Scientist: The target is a DUF4154 domain-containing protein from Beggiatoa leptomitoformis, or possibly one domain of it, and the binder is a 72-residue minibinder.

Target: MLLVLHKHYFSILLLCLSYTNMLYAGDLSLSESQLKAMYLFRYSSFIEWTTEALTTNTFKICVFGENPFGKSLDLAVANETVNGLPIEALYINQQKNILGCHILFIAKSESAELDSILTLIQHSPILTVSDIKDFIHLGGMIEFYIRDNKVRFFINPDLSKGVGLRIDANLLRVGDIVTP

Starting binder: RDRLLDFFPPDEFRRFLLKAKDYTDPEEAAEFVLAVKEFVEESEGGGDDDDVKELEKELDKVLEKIEKKLKK

Predicted starting complex, target first:
Amino acid sequence: MLLVLHKHYFSILLLCLSYTNMLYAGDLSLSESQLKAMYLFRYSSFIEWTTEALTTNTFKICVFGENPFGKSLDLAVANETVNGLPIEALYINQQKNILGCHILFIAKSESAELDSILTLIQHSPILTVSDIKDFIHLGGMIEFYIRDNKVRFFINPDLSKGVGLRIDANLLRVGDIVTP
Amino acid sequence: RDRLLDFFPPDEFRRFLLKAKDYTDPEEAAEFVLAVKEFVEESEGGGDDDDVKELEKELDKVLEKIEKKLKK
């Protein structure tokens, strides 16, 4: 009885380990991407947007550029709400479409355009998140990084507060606070 | 570790796991659940938290169900 379950778990585990090893050629592993997607969803529960920003039909978590999450972000937000709004994952490639977002993840593919992106939304109540190196020092609000094989993040609460975002103390306890 | 479970309580992981069982791509669902399992195992402090122990049992059950979908 248990031998059948053990054999099948072992096969699934080996497949997943093979995929993560094959994808480990860069800075991003598959499991790390999936954890980052879970963090993007969780930020919606620990940050308050302005009342004006929440007059939309959905709460929008946007990915700008090449999507690194596969379907993990879709899974994380499926059937979820924040402040009574359904959460919508959007995958966008044009800068004009970022102004409607509540959370904006800026993919590494957009590194060359980062300054124009951040300038466009610098006064908007949009939480900016990225794993672009030094994002927090380049005007970003949350930068993912890896330490001890764990996904961690820097957070700039002063910048976030400056656009009207209120960050819960429990999120600040998890992140590494930076004031560039 | 305890700070991370305040941010990611077991009920949130359970919600993710339930969605993963219903996803149409079982290979991606398995990868997601295994990433959650790795995260929970690395975040587990001393094993005296009953909520974490229950979540680990639920992770194993969800992996078993996804495995059945992989046969189809």

Where does the binder sit?

Colleague: On a mostly helical surface. The target's M38, Y39, Y43, F46, L75, L171 and V174 offer hydrophobic contact, alongside charged R42, K71, E80 and R173. All structures and binding changes here are computed, not measured.

Scientist: With the starting design as the reference, what happens to affinity with K19T/F32L?

Colleague: Predicted affinity falls. The binder's K19, in helix 2, hydrogen-bonds to the backbone of target L75 and A76 and forms a salt bridge with E80. Its F32, in helix 3, lies against target M38, S72 and L75. The variant has no reliable pose, but threonine lacks lysine's reach and charge, and leucine offers less surface.

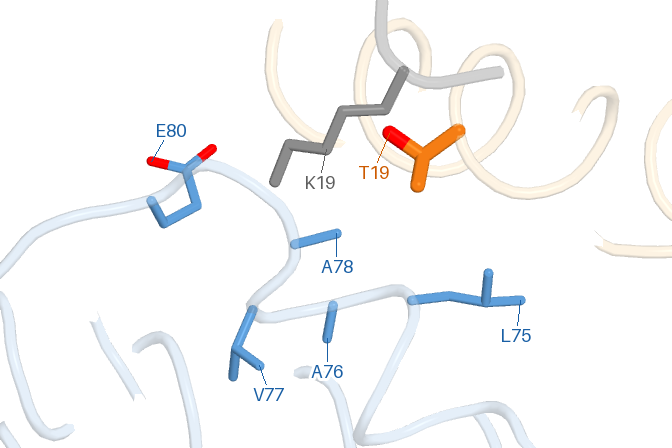
K19T near target L75, A76, A78 and E80, with the old side chain gray, the new one orange and target residues blue. Each close-up shows one of several predicted models, with close polar atoms joined by dashes; a bond that most other predictions lack is treated as absent in the text.

Scientist: Does F7M/E31K improve binding?

Colleague: No, binding is predicted to worsen. The binder's F7, in helix 1, nestles among target Y39, R42, Y43, F46, L171 and V174, while its E31 only grazes the target. Losing the ring seems the likelier cause, though the variant's placement is uncertain.

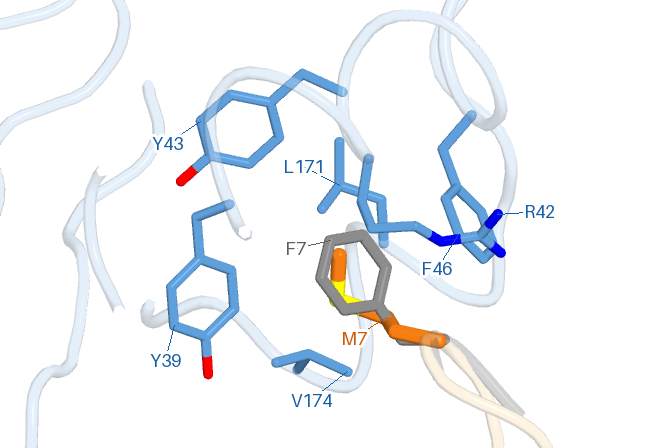
F7M among target Y39, R42, Y43, F46, L171 and V174.

Scientist: Would F7W/R15N count as affinity-maturing?

Colleague: No, it erodes predicted affinity, and no dependable pose emerges. Tryptophan may be too bulky for F7's pocket, and asparagine cannot keep the salt bridge from binder R15 to target E80.

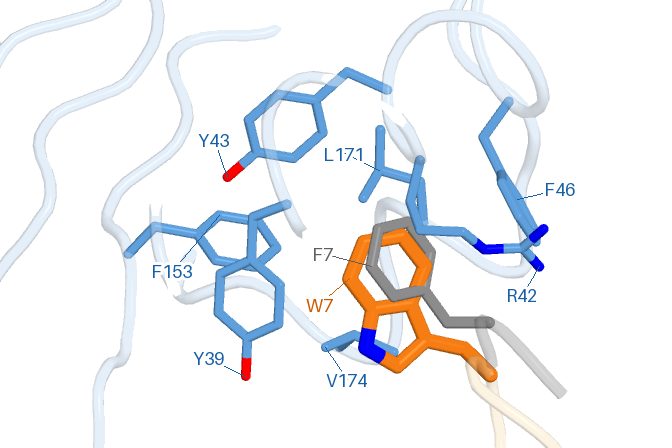
F7W with target Y39, R42, Y43, F46, F153, L171 and V174.

Scientist: After E27H/F32R, does the binder attach better?

Colleague: No, less well in the model, which cannot place it confidently. Binder E27 has no lasting target contact, so I suspect the charge introduced at position 32, where phenylalanine covers the target's nonpolar M38 and L75.

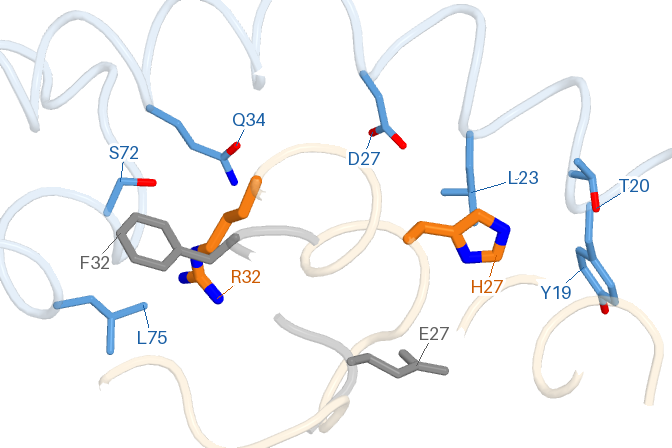
F32R and E27H with target Y19, T20, L23, D27, Q34, S72 and L75.

Scientist: Would binding suffer with F8L/E12R?

Colleague: No, it is expected to hold steady, so the reference stays. In the loop after helix 1, leucine keeps F8's contacts with target M38, Y39 and R42. Binder E12's salt bridge to target R42 gives way to a like-charge approach, but the new arginine pairs with target E80. The pose shifts, and gains and losses may cancel.

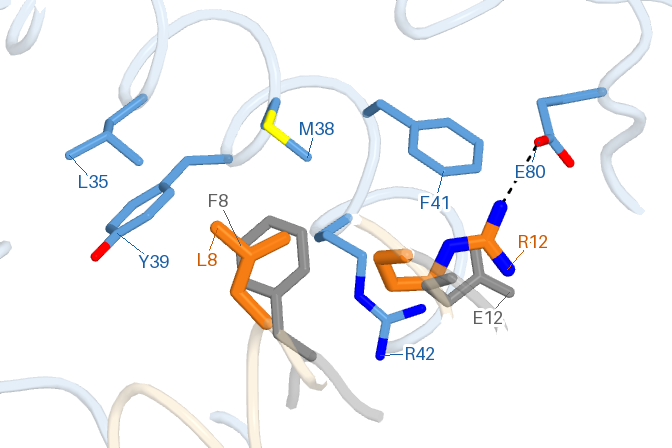
F8L and E12R with target M38, Y39, F41, R42 and E80.

Scientist: Does F8Y/F32H make it a weaker binder?

Colleague: Yes, weaker by prediction, with no trustworthy pose. Both mutations put more polar rings where phenylalanines touch target M38, which may suit that greasy surface poorly.

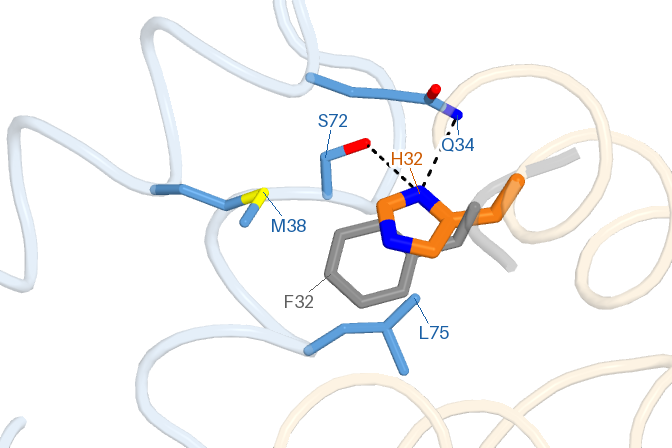
F32H beside target Q34, M38, S72 and L75.

Scientist: What does R3P/E12V do to affinity?

Colleague: Predicted affinity rises, and this variant becomes the reference. Binder R3's hydrogen bond to the backbone of target R173 goes, and proline only brushes R173 and V174. Valine still rests on target R42, without the salt bridge. Binder L4 gains contact with target V174, and binder E42 with target K150. Removing an arginine beside R173 may ease repulsion, but neither mutation is isolated.

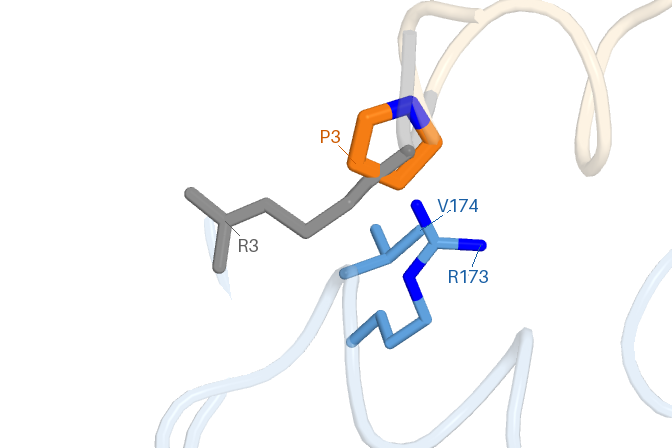
R3P next to target R173 and V174.

Scientist: Is binding improved by F16Q/Y23L?

Colleague: No, the prediction is roughly neutral, and neither is kept. In helix 2, glutamine gives up F16's contact with target M38 but hydrogen-bonds to the backbone of A76, perhaps in compensation. Leucine at loop position 23 retains target L75 and loses K71.

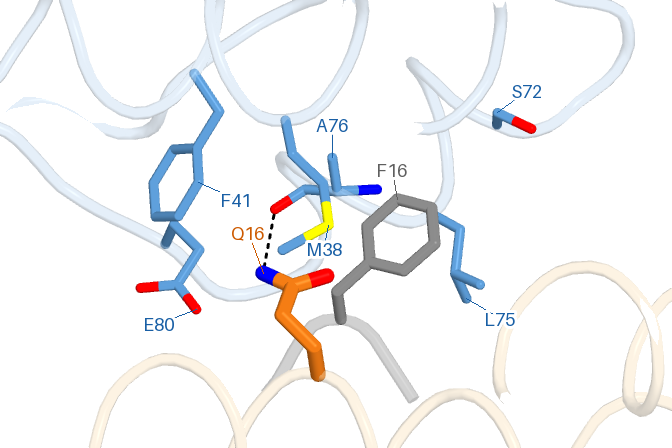
F16Q with target M38, F41, S72, L75, A76 and E80.

Scientist: Would A30G/L70M mature affinity?

Colleague: No, computed affinity stays flat, so the reference stands. These positions, in binder helices 3 and 4, make no persistent target contact before or after.

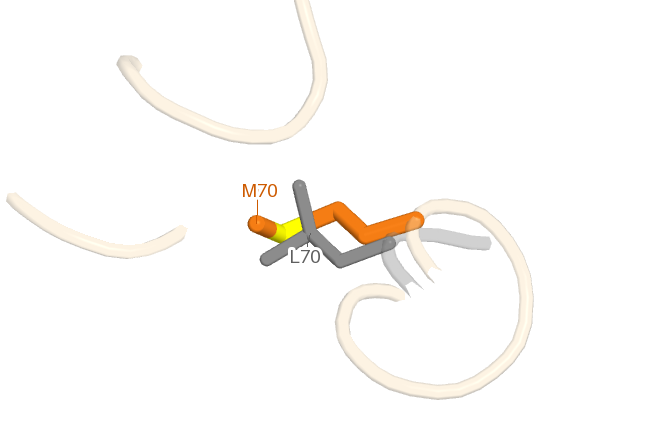
L70M, with the old binder laid onto the new pose and no target residue close enough to draw.

Scientist: Does the binder hold on better after F7D/F8D?

Colleague: No, it is predicted to attach far less well, with no credible pose. The two rings cover much of the hydrophobic surface around target M38, Y39 and F46. Aspartates remove that packing and would be costly to bury, even with target R42 nearby.

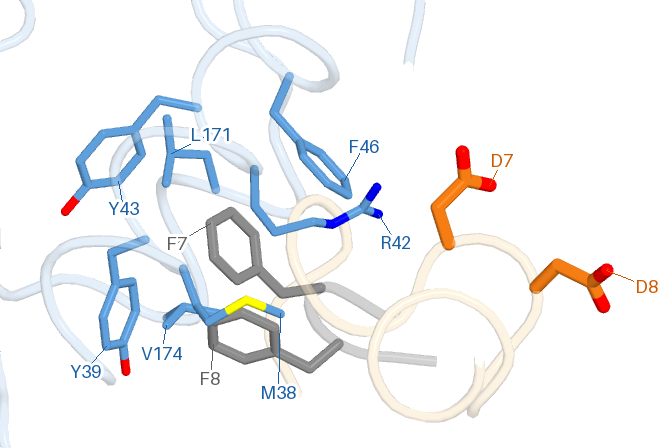
F7D and F8D laid onto the earlier design's pose, by target M38, Y39, R42, Y43, F46, L171 and V174.

Scientist: If F7Y/V12Q were made, would binding suffer?

Colleague: Yes, in the model it would. Tyrosine keeps all of F7's contacts, including its backbone hydrogen bond to target R42. Glutamine adds contact with target F41 and a hydrogen bond to R42. The contacts don't explain the loss, though partly burying new polar groups could carry a cost.

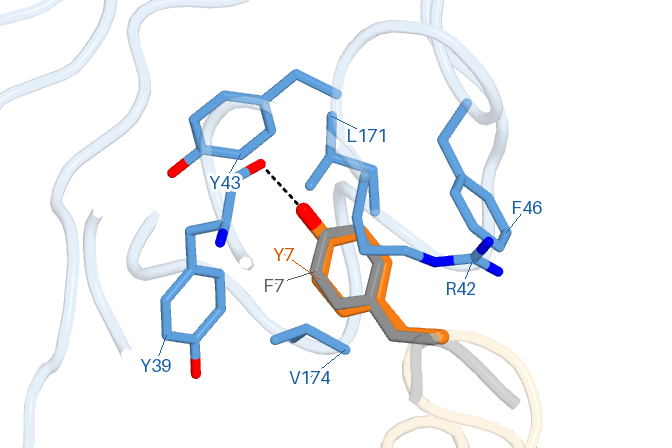
F7Y among target Y39, R42, Y43, F46, L171 and V174.

Scientist: Is L4M/E31S a weaker binder?

Colleague: Not weaker; it is predicted to be stronger, and becomes the reference. Methionine in helix 1 keeps L4's contact with target V174 and also reaches Y39. Serine, like the glutamate before it, just skims target L30, S31 and Q34. Binder E42 gains a salt bridge to target K150. Fuller packing may help, but the credit is shared.

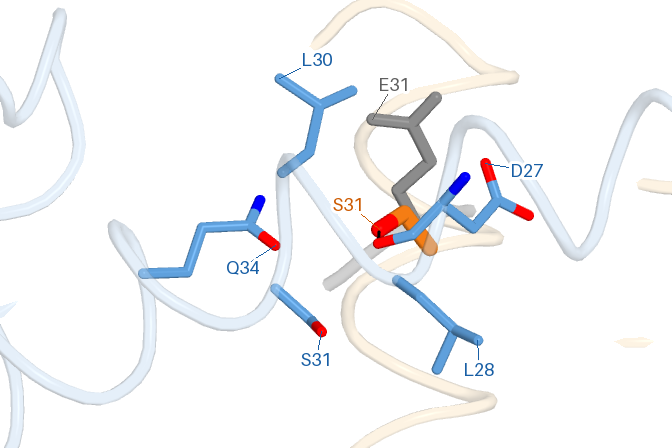
E31S near target D27, L28, L30, S31 and Q34.

Scientist: How does affinity respond to F8L/R15Y?

Colleague: Computed affinity falls. Leucine at position 8 now touches only target Y39, losing M38 and R42. Tyrosine gives up binder R15's salt bridge to target E80, the pose moves, and binder E42 loses target K150. F8L was tolerated alongside E12R, so its effect may depend on context, or R15Y may be the costlier mutation.

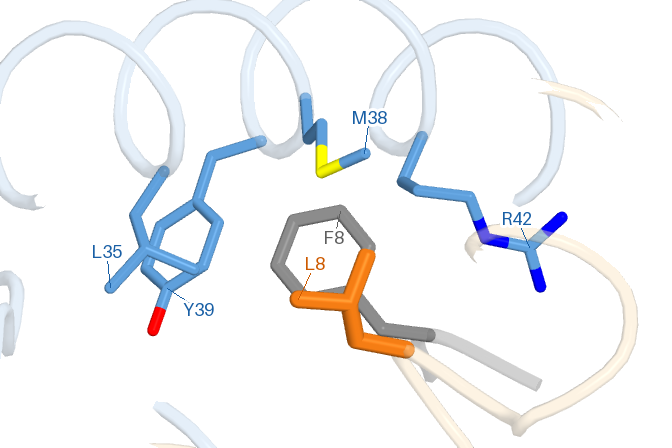
F8L with target L35, M38, Y39 and R42.

Scientist: Does V12Q/E27S improve binding?

Colleague: No, it makes predicted binding worse. Glutamine lies against target R42 as valine does, and binder position 27 stays out of contact. Elsewhere, binder K19 loses its packing on target L75, and binder E42 its salt bridge to target K150. Both variants carrying V12Q fare worse, which hints that valine suits this spot better.

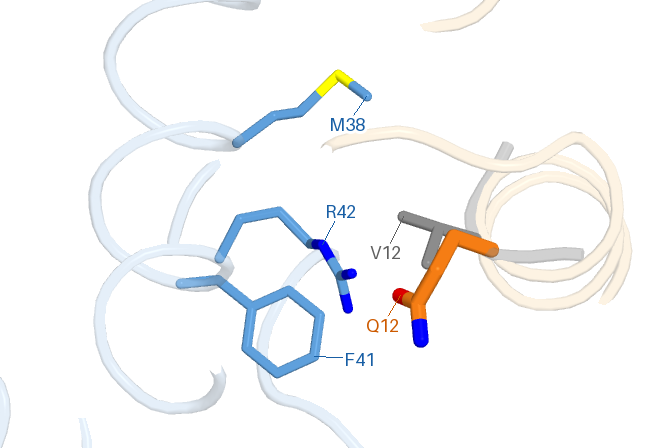
V12Q by target M38, F41 and R42.

Scientist: Is F32W/E44L an affinity-maturing change?

Colleague: Yes, it matures predicted affinity and becomes the reference. Binder F32 by now touches target Q34 and M38. Tryptophan leaves M38 but spans Q34, K71 and L75, and hydrogen-bonds to S72. Binder F39 gains contact with target L35, although binder E42 loses target K150. Position 44 has no regular target contact either way, so the larger ring is the likelier contributor, though it is not tested alone.

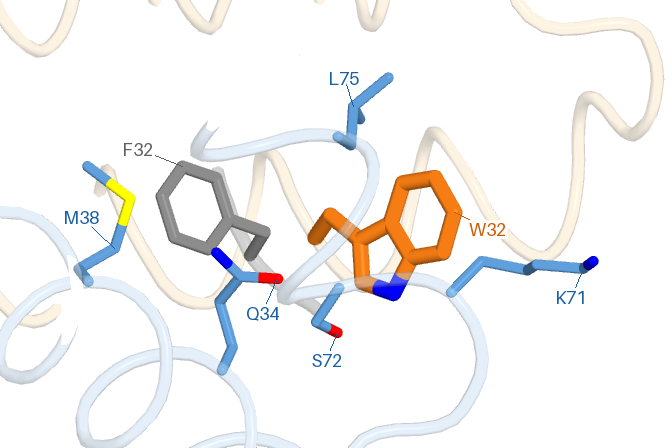
F32W with target Q34, M38, K71, S72 and L75.

Scientist: After F16K/K19H, does it attach better than before?

Colleague: No, it is expected to attach less well. Lysine at 16 trades phenylalanine's contacts with target Q34 and L75 for a backbone hydrogen bond to A76 and a salt bridge to E80. Histidine at 19 engages only target N79, losing K19's salt bridge and its hydrogen bonds to the backbone of L75, A76 and A78. Moving the lysine apparently cannot replace that network.

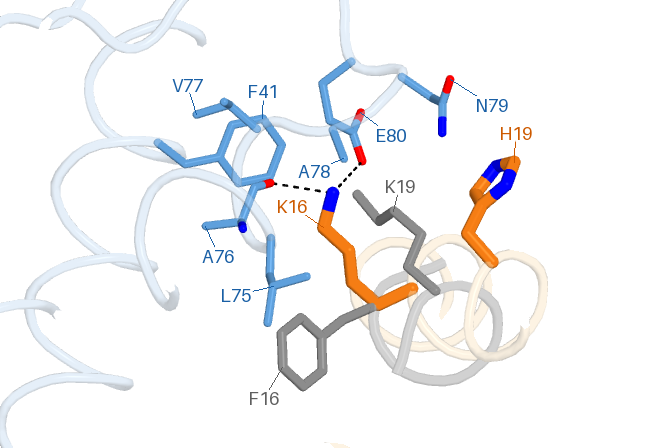
F16K and K19H with target L75, A76, A78, N79 and E80.

Scientist: Which design is best overall, and what does this target want?

Colleague: The one carrying R3P/L4M/E12V/E31S/F32W/E44L, predicted to bind far better than the start, with a confidently modelled interface.

Final binder: RDPMLDFFPPDVFRRFLLKAKDYTDPEEAASWVLAVKEFVEESLGGGDDDDVKELEKELDKVLEKIEKKLKK

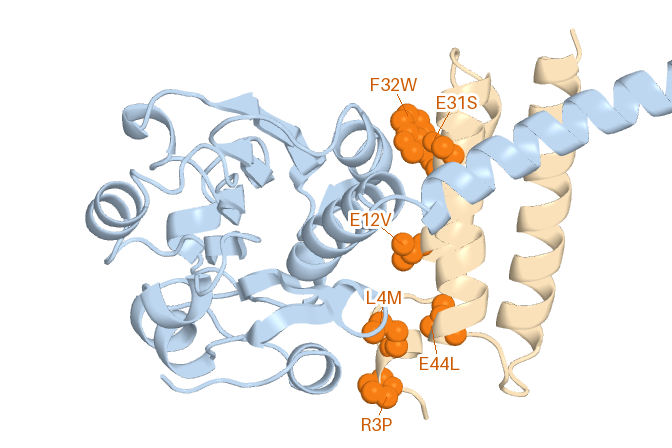
The final complex, target pale blue and binder pale orange, with side chains that differ from the start as orange spheres.

Colleague: Every mutation comes paired, so single-position preferences are inferences. The predictions favor phenylalanine at binder position 7, in the pocket lined by target Y39, Y43, F46, L171 and V174, with a hydrophobic neighbor at 8, most safely phenylalanine, over target M38. They favor a large aromatic at 32, especially tryptophan, against target Q34, K71, S72 and L75. Long positive side chains at 15 and 19 suit target E80, with lysine at 19 also bonding to the nearby backbone.

Proline at 3, methionine at 4, valine at 12 and serine at 31 accompany predicted gains, while 16 and 23 show some tolerance. Above all, the predictions argue against acidic residues at 7 and 8. They also disfavor other replacements tried at 7, smaller or charged residues at 32, glutamine at 12, and giving up the positive charge at 15 or 19.